The target is superoxide dismutase from Alphaproteobacteria: MKVFVIATRNPNKPAEDFAPLMDPEADYALKLYKDGFIREIYSRTDGKGALCVVESENESSALEKLSELPLAKAGLLSFEVYGTSAYRGMIRGI

The starting binder is an antibody Fv: VH: QITLKESGPTLVKPTQTLTLTCTVSGFSLTDYSVHWIRQPPGKALEWLGVIYSGYIKVYNAAFMSRLTITKDNSKNQVVLTMNNMDPVDTATYYCARRIKDDVALAYWGQGTLVTVSS VL: DIQMTQSPSSLSASVGDRVTITCKASQDISKNLAWYQQKPGKAPKLLIYDASKRATGVPDRFSGSGYGTDFTFTISSLQPEDIATYFCQQYSSSTLTFGQGTKLEIK

The two are predicted to dock like this:
Amino acid sequence: MKVFVIATRNPNKPAEDFAPLMDPEADYALKLYKDGFIREIYSRTDGKGALCVVESENESSALEKLSELPLAKAGLLSFEVYGTSAYRGMIRGI
Amino acid sequence: QITLKESGPTLVKPTQTLTLTCTVSGFSLTDYSVHWIRQPPGKALEWLGVIYSGYIKVYNAAFMSRLTITKDNSKNQVVLTMNNMDPVDTATYYCARRIKDDVALAYWGQGTLVTVSS
Amino acid sequence: DIQMTQSPSSLSASVGDRVTITCKASQDISKNLAWYQQKPGKAPKLLIYDASKRATGVPDRFSGSGYGTDFTFTISSLQPEDIATYFCQQYSSSTLTFGQGTKLEIK
């Protein structure tokens, strides 16, 4: 399924906690893209994190994989996840 | 061998805070999520929440106002804290781990009965 | 939250009988469903995951099927040691939910 993800950086942590992890985070996100997990990823215009679309069997499996990100491992990142299925209006009568 | 073991008090008074520790062996908390589940005597299983390898937490909405799950990766410990205990919270509490290639809960602790009474 | 409703809530059958338990989800969960066996005083044991896959060491008399909202658990030939309560559980959502359980007894 496609799982829509809102990633938010922890606003209560100082910038020095993020700085050493930003390049490792980008490298790992690229790995997850190449592995076919991350399908689309965008920086949020509010500067608070990222929005991505992932391919996963369920929301729980998506969170297992998202927890591998360096910022998540450091407790610096949180996620809202929304699992989806085919929209009825687009597939009815096929 | 993968094992999980719940430990903590077996008797708690109403309004007190319950603290339970799940000690794990045979796997790393940096690789696997750990779930907490409870079962009131003679009743259904109730999922309480999960802590993921990356410290992401999801709680059952019915308990989230008084439930906290934390962990110490170096001590192989996952800690459940539940505030404002009530006699209806009397249950056997389990910690559990998923199967390697799915989310289904294959590995369970033996459980610990917590009784909440005056 | 996704509600899981099991039927029946209790069941009596004879050794050798085919036993069927059903589980309905309040919304589409695809195949993200597990079945557990629980004997008195014991932790639950995973029998079936991914709706139809037997966990390691589970006898082949236990099977599961279904997709979407309607799921079936079957014991092809009931054995005396199968006396237990059986629970379904969805893991499609990030918030996991169990069915209320089905108590299985031998006549």

The site is mostly helical, running from Glu59 to Ser67 and from Ala72 to Ala74, with loop residues Glu57, Asn58 and Gly75 and strand residues Met1, Phe79 and Val81 alongside. Binder residues always carry VH or VL here, and the rest belong to the target. Numbering is sequential along each chain.

VH Ser33 and VH Arg98 converge on Glu64, while CDR-H2 lies across Leu63, Ser67, Lys73 and Phe79. CDR-L3 makes backbone hydrogen bonds to Glu59 and Ser60. All structures and changes in binding are computed, not measured. Each mutant is built on and compared with the best design so far, the template.

## Mutant 1: VH 54, VL 94

Aspartate goes in place of VH Gly54, which grazes Ser67, Ala72 and Lys73, and tyrosine in place of VL Ser94, whose backbone hydrogen-bonds to Glu59. Against the target, the mutant is predicted to perform far worse than the template. It cannot be placed reliably, so crowding by either larger side chain is only a guess.

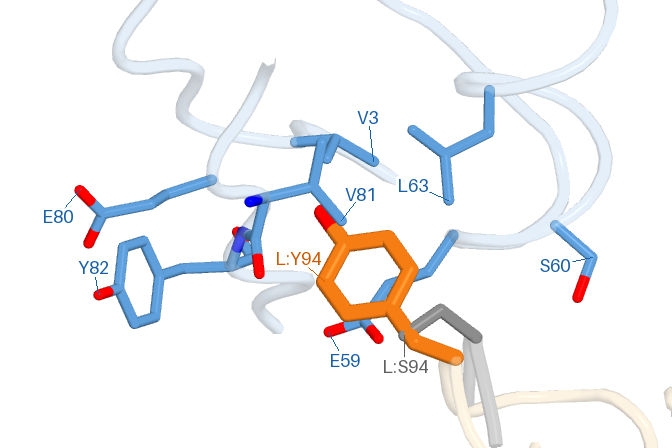
Tyrosine in place of VL Ser94, overlaid on the template near Glu59, Leu63 and Val81, with the old side chain gray, the new orange and target residues blue. The close-ups each come from a single predicted structure, whose polar contacts are dashed; only those that persist from model to model count as bonds in the text.

## Mutant 2: VL 91, VL 93

Here we have glutamate in place of VL Tyr91, which brushes Asn58 and Ser60, and arginine in place of VL Ser93, backbone-bonded to Ser60. This mutant is expected to bind far less avidly than the template. No dependable complex emerges; perhaps the new charges disturb the close approach of CDR-L3.

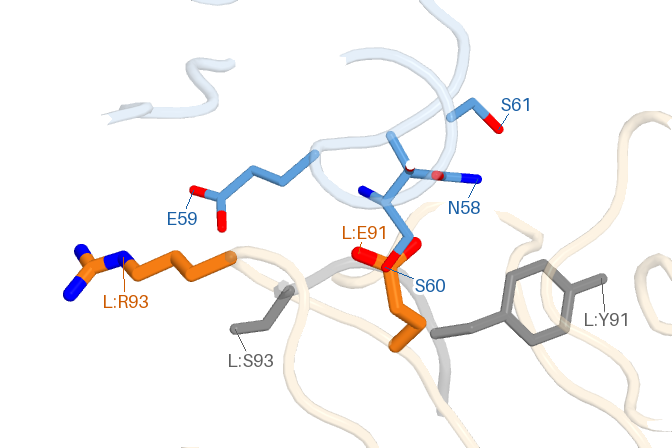
VL Glu91 and VL Arg93 overlaid on the template, near Asn58 through Ser61.

## Mutant 3: VH 103, VL 94

The swaps are serine in place of VH Val103, which rests against Ser60 and Ser61, and leucine in place of VL Ser94, backbone-bonded to Glu59. In silico, they should lower affinity.

VL Leu94 keeps that bond and lies against Glu59, Ser60, Leu63 and Val81. VH Ser103 hydrogen-bonds to Ser61, and Ser60 trades its bond with VL Ser93 for one with VH Tyr52. The added contacts apparently fail to repay the lost valine packing and backbone bond.

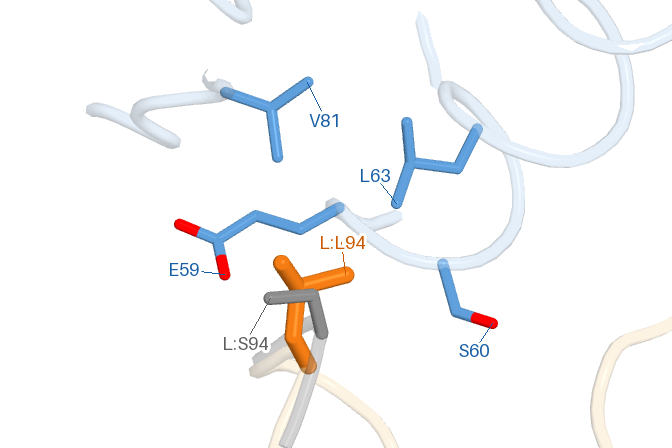
VL Leu94 with Glu59, Ser60, Leu63 and Val81.

## Mutant 4: VL 92, VL 94

Tyrosine goes in place of VL Ser92 and lysine in place of VL Ser94, both of which hold Glu59 through their backbones. The mutant gains predicted affinity and becomes the template.

Both bonds survive, while VL Tyr92 now meets Met1 and VL Lys94 lies against Leu63. The ring and the lysine's long aliphatic stem probably bury surface that serine cannot reach, though their contributions cannot be separated.

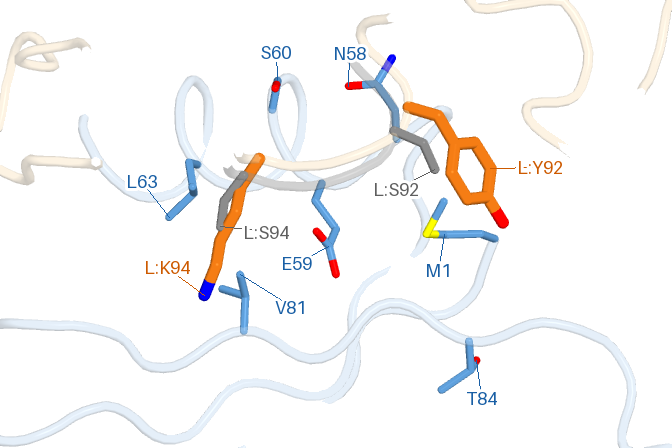
VL Tyr92 and VL Lys94 with Met1, Glu59 and Leu63.

## Mutant 5: VH 31, VH 53

Next come tyrosine in place of VH Asp31, just within reach of Lys73, and asparagine in place of VH Ser53, which skims Ser67. The prediction is a large regression from the template. No trustworthy binding mode results, and the faint original contacts do not explain the loss.

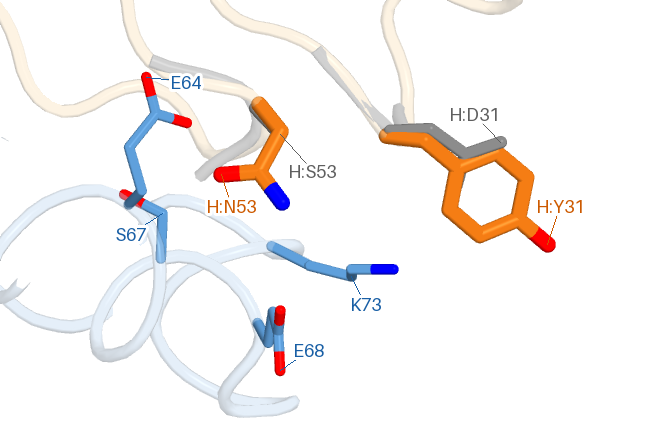
VH Tyr31 and VH Asn53 overlaid on the template, near Ser67, Glu68 and Lys73.

## Mutant 6: VH 56, VL 32, VL 93

Valine goes in place of VH Ile56, which contacts Leu63, Ser67 and Phe79. Leucine goes in place of both VL Asn32, hydrogen-bonded to Asn58 and the Glu57 backbone, and VL Ser93, backbone-bonded to Ser60. The modelled mutant performs far worse than the template. Its placement is uncertain, but leucine cannot reproduce asparagine's side-chain hydrogen bonds, and valine may underfill the hydrophobic patch.

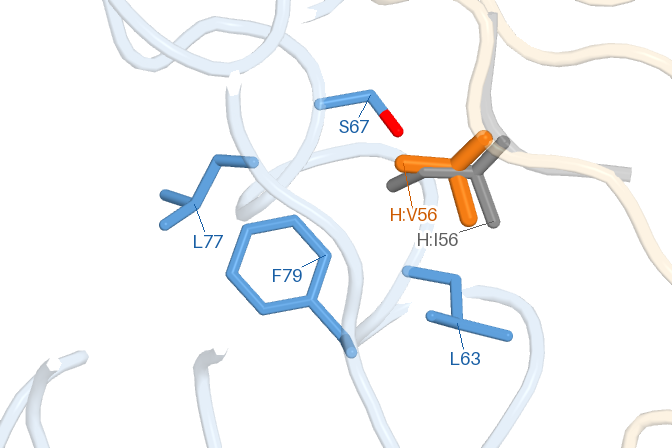
VH Val56 with Leu63, Ser67, Leu77 and Phe79.

## Mutant 7: VH 55, VL 91

This one has aspartate in place of VH Tyr55, which leans on Lys73, and threonine in place of VL Tyr91, marginally touching Asn58 and Ser60. It is predicted to bind less avidly than the template.

VL Thr91 makes a backbone bond to Asn58, but VH Asp55 finds no lasting partner, even with Lys73 nearby. An opposite charge alone seems insufficient to engage that lysine from here.

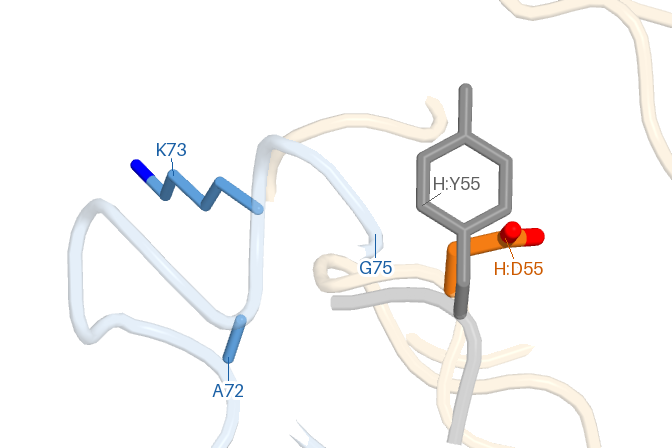
VH Asp55 with Ala72, Lys73 and Gly75.

## Mutant 8: VH 52, VL 92

Asparagine goes in place of VH Tyr52, which covers Leu63 and Glu64, and glutamate in place of VL Tyr92, which contacts Met1 and pairs with the Glu59 backbone. In silico, these swaps should lower affinity sharply. The complex is poorly defined; lost aromatic packing and an acid near Glu57 and Glu59 are both plausible causes.

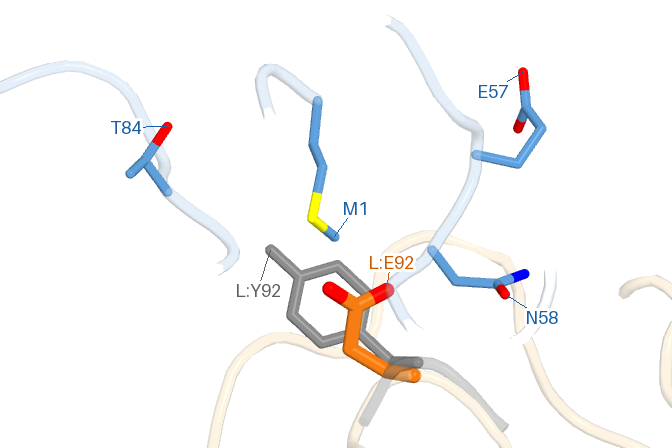
VL Glu92 overlaid on the template, near Met1, Glu57 and Asn58.

## Mutant 9: VH 53, VH 54, VL 93

Asparagine goes in place of both VH Ser53 and VH Gly54, which lightly touch Ser67, the glycine also Ala72 and Lys73. Lysine goes in place of VL Ser93, backbone-bonded to Ser60. The mutant loses a great deal of predicted affinity. With no reliable structure, I can only suspect that this part of CDR-H2 needs small residues, or that VL 93 dislikes a long cation.

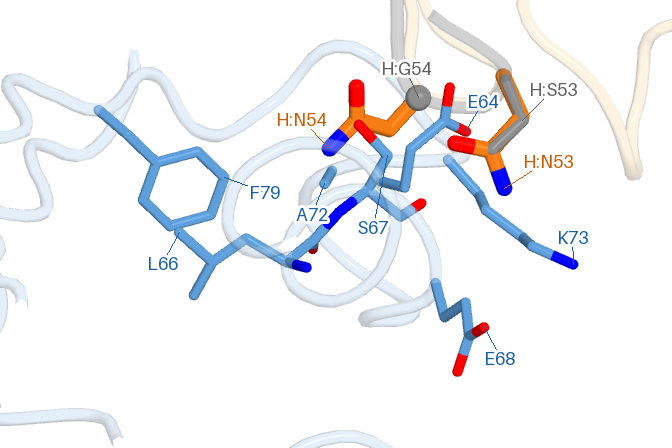
VH Asn53 and VH Asn54 overlaid on the template, near Ser67, Ala72 and Lys73.

## Mutant 10: VH 56, VH 98, VH 103

The swaps are leucine in place of VH Ile56, glycine in place of VH Arg98 and alanine in place of VH Val103. The isoleucine meets Leu63, Ser67 and Phe79, the arginine salt-bridges Glu64, and the valine covers Ser60 and Ser61. The computed result is a steep regression. No convincing arrangement is found, and the missing salt bridge is my first suspect among the three changes.

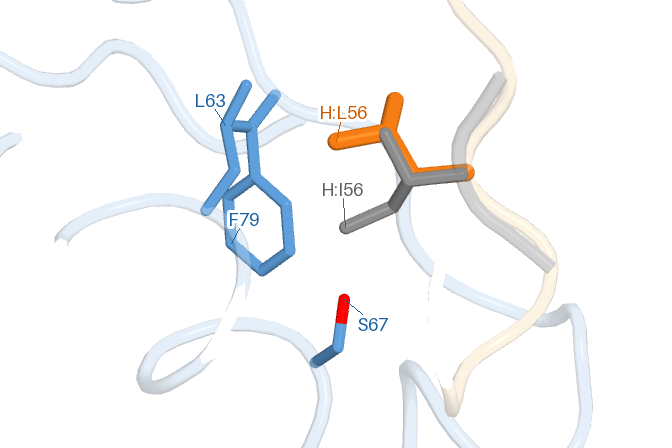
VH Leu56 overlaid on the template, near Leu63, Ser67 and Phe79.

## Mutant 11: VH 33, VH 98

Aspartate goes in place of VH Ser33, hydrogen-bonded to Glu64, and tyrosine in place of VH Arg98, salt-bridged to the same residue. The mutant is predicted to perform far worse than the template. It has no well-defined position, plausibly because Glu64 would face a negative charge while losing a positive one.

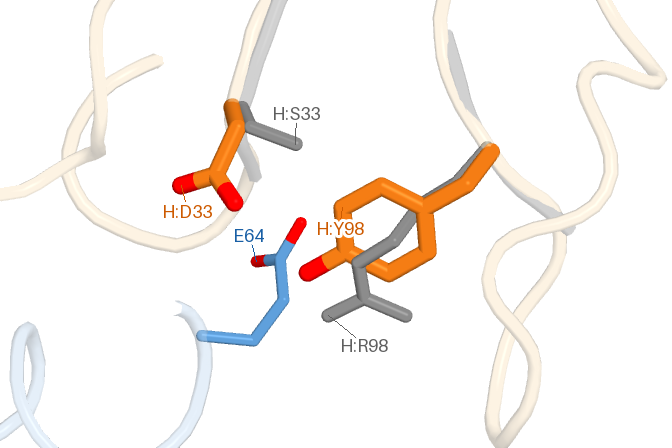
VH Asp33 and VH Tyr98 overlaid on the template, near Glu64.

## Mutant 12: VH 55, VH 103, VL 93

Here we have asparagine in place of VH Tyr55, which lies on Lys73; isoleucine in place of VH Val103, against Ser60 and Ser61; and glycine in place of VL Ser93, backbone-bonded to Ser60. The mutant is expected to bind about as well as the template, which stays.

VH Ile103 and VL Gly93 preserve the old contacts, as suits a similar hydrophobe and a bond needing no side chain. VH Asn55 only grazes Ala72, VL Lys94 leaves Leu63, and the VL Tyr91 backbone picks up Asn58. Gains and losses may cancel.

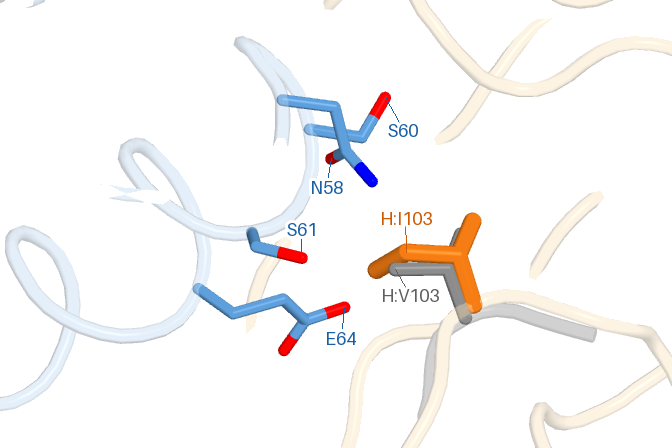
VH Ile103 with Asn58, Ser60, Ser61 and Glu64.

## Mutant 13: VH 33, VL 92

Aspartate goes in place of VH Ser33, a hydrogen-bond partner of Glu64, and arginine in place of VL Tyr92, which engages Met1 and the Glu59 backbone. In silico, the pair should lower affinity greatly.

VL Arg92 keeps those contacts and adds a bond to the Glu57 backbone, but VH Asp33 sits close to Glu64. The Fv shifts, parting VH Val103 from Ser61 and VL Asn32 from Asn58. Repulsion between the carboxylates is the likely cause, consistent with mutant 11.

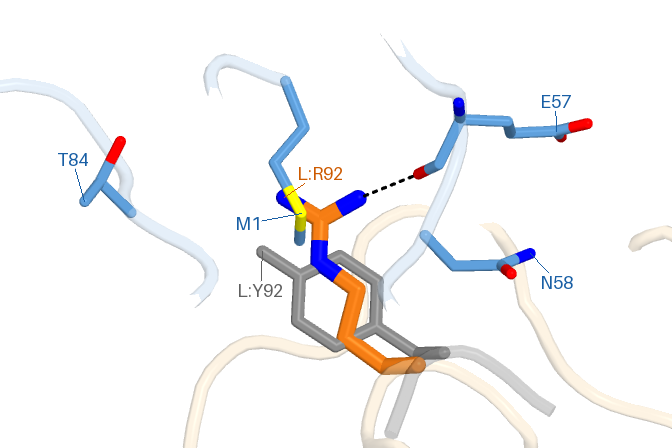
VL Arg92 with Met1, Glu57 and Asn58.

## Mutant 14: VH 55, VH 56

Next are tryptophan in place of VH Tyr55, which rests on Lys73, and methionine in place of VH Ile56, against Leu63, Ser67 and Phe79. The mutant gains predicted affinity, and both swaps enter the template.

VH Trp55 hydrogen-bonds to the Lys73 backbone and lies over Gly75, while VH Met56 meets Ser78 and Phe79. VH Asp31 gains a salt bridge to Lys73, and VL Lys94 moves from Leu63 to Glu59. Glycine leaves backbone exposed, which may suit a broad indole, although neither swap is tested alone.

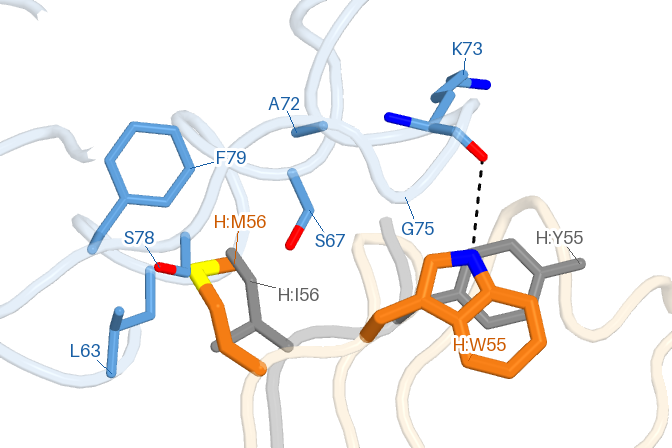
VH Trp55 and VH Met56 with Lys73, Gly75, Ser78 and Phe79.

## Mutant 15: VH 30, VH 52

Leucine goes in place of VH Thr30, backbone-bonded to Lys73, and phenylalanine in place of VH Tyr52, which covers Leu63 and Glu64. The prediction shows essentially no change, and the template stays. The same contacts persist, suggesting that neither the threonine side chain nor the tyrosine hydroxyl contributes much.

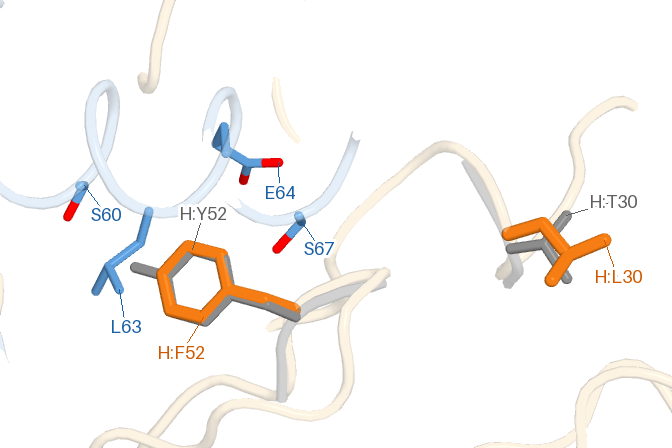
VH Leu30 and VH Phe52 with Leu63, Glu64 and Ser67.

## Mutant 16: VH 52, VH 56, VL 96

This one has threonine in place of VH Tyr52, against Leu63 and Glu64; isoleucine in place of VH Met56, against Ser78 and Phe79; and arginine in place of VL Leu96, which brushes Ser60. It is a computed improvement and becomes the template.

VH Thr52 hydrogen-bonds to Ser67, VH Ile56 spans Leu63 and Phe79, and the VL Tyr91 backbone gains a bond to Ser60. VL Arg96 still scarcely reaches Ser60. The benefit may come from adding polar bonds while isoleucine keeps Leu63 covered.

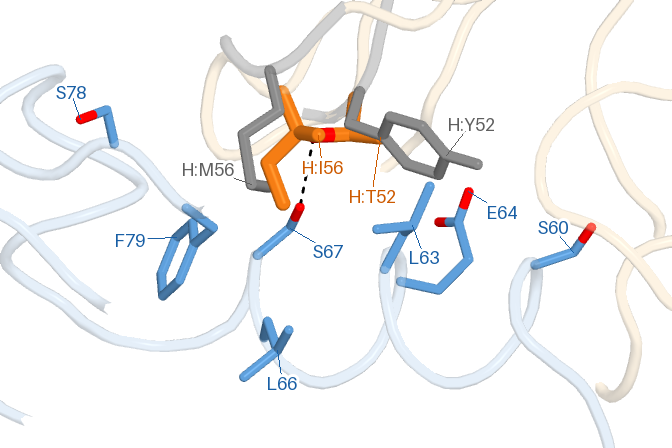
VH Thr52 and VH Ile56 with Leu63, Ser67 and Phe79.

## Mutant 17: VH 52, VH 55, VL 94

Tyrosine goes in place of both VH Thr52, bonded to Ser67, and VH Trp55, which engages Gly75 and the Lys73 backbone. Serine goes in place of VL Lys94, which holds Glu59 and now bonds to the Val81 backbone. The modelled mutant performs worse than the template.

VH Tyr52 returns to Leu63 and Glu64, VH Tyr55 lies on Lys73 and Gly75, VL Ser94 adds a hydrogen bond to Glu59, and VH Ile56 reaches Leu66 and Ser67. That apparently cannot offset the lost hydrogen bonds and the broken salt bridge from VH Asp31 to Lys73.

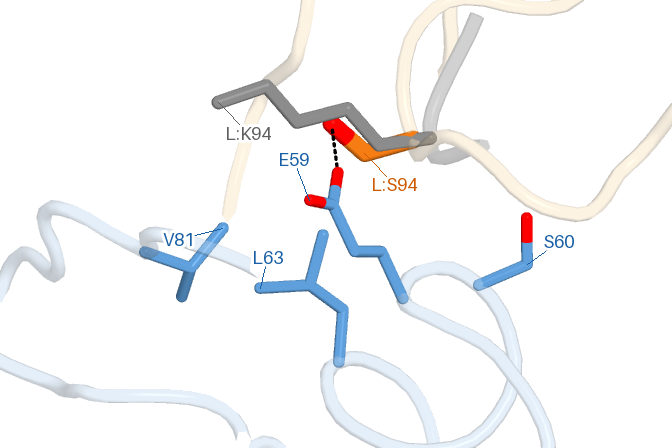
VL Ser94 with Glu59, Ser60, Leu63 and Val81.

## Mutant 18: VH 52, VH 55

Tyrosine again goes in place of VH Thr52, the partner of Ser67, and VH Trp55, the partner of Lys73 and Gly75, with VL Lys94 retained. The mutant is predicted to bind less avidly than the template.

VH Tyr52 covers Leu63 and Glu64, and VH Tyr55 covers Gly75, but neither makes its predecessor's hydrogen bond. VL Lys94 also releases Val81. Threonine and tryptophan therefore seem to matter as a pair, probably through those bonds.

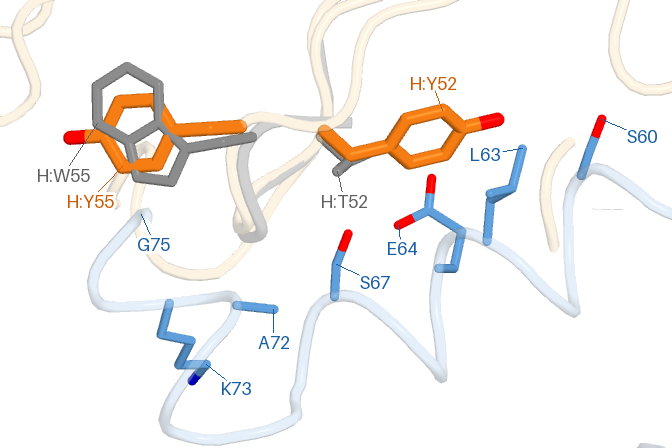
VH Tyr52 and VH Tyr55 with Leu63, Glu64, Ser67, Lys73 and Gly75.

## The overall best and what the target favors

Mutant 16 is the best design, predicted to bind far better than the start: VH: QITLKESGPTLVKPTQTLTLTCTVSGFSLTDYSVHWIRQPPGKALEWLGVITSGWIKVYNAAFMSRLTITKDNSKNQVVLTMNNMDPVDTATYYCARRIKDDVALAYWGQGTLVTVSS VL: DIQMTQSPSSLSASVGDRVTITCKASQDISKNLAWYQQKPGKAPKLLIYDASKRATGVPDRFSGSGYGTDFTFTISSLQPEDIATYFCQQYYSKTRTFGQGTKLEIK

It carries forward VH Thr52, VH Trp55, VL Tyr92, VL Lys94 and VL Arg96, and its interface is modelled with confidence.

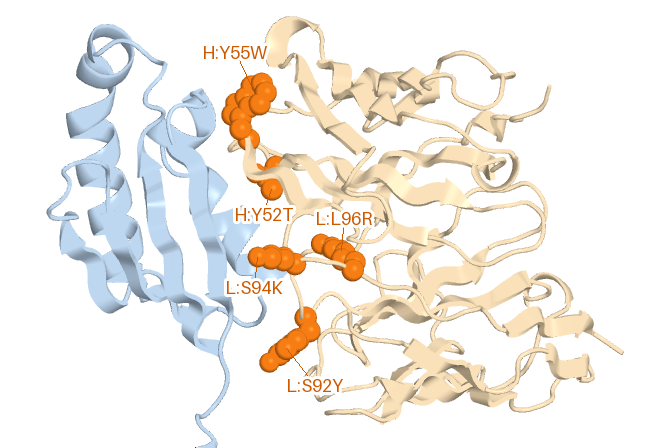
The whole final complex, target pale blue and binder pale orange, with side chains that differ from the start as orange spheres.

The predictions favor a cation at VH 98 and a small neutral hydrogen-bond donor at VH 33, both serving Glu64. In CDR-H2 they favor a combination: threonine at VH 52 for Ser67, tryptophan at VH 55 for Lys73 and Gly75, and a hydrophobe such as isoleucine at VH 56 for Leu63 and Phe79. An acid at VH 31 complements Lys73, and valine or isoleucine at VH 103 covers Ser60 and Ser61.

On the VL side, they favor asparagine at VL 32 for Asn58 and an undisturbed backbone from VL 91 to VL 94 along Glu59 and Ser60. Tyrosine at VL 92 and lysine at VL 94 extend that strip to Met1 and Val81.

They argue most clearly against an acid beside Glu64 or removal of its salt bridge. Larger residues at VH 53 and VH 54, acids at VL 91 or VL 92, and bulky side chains at VL 93 also look best avoided, though each appears only alongside other swaps.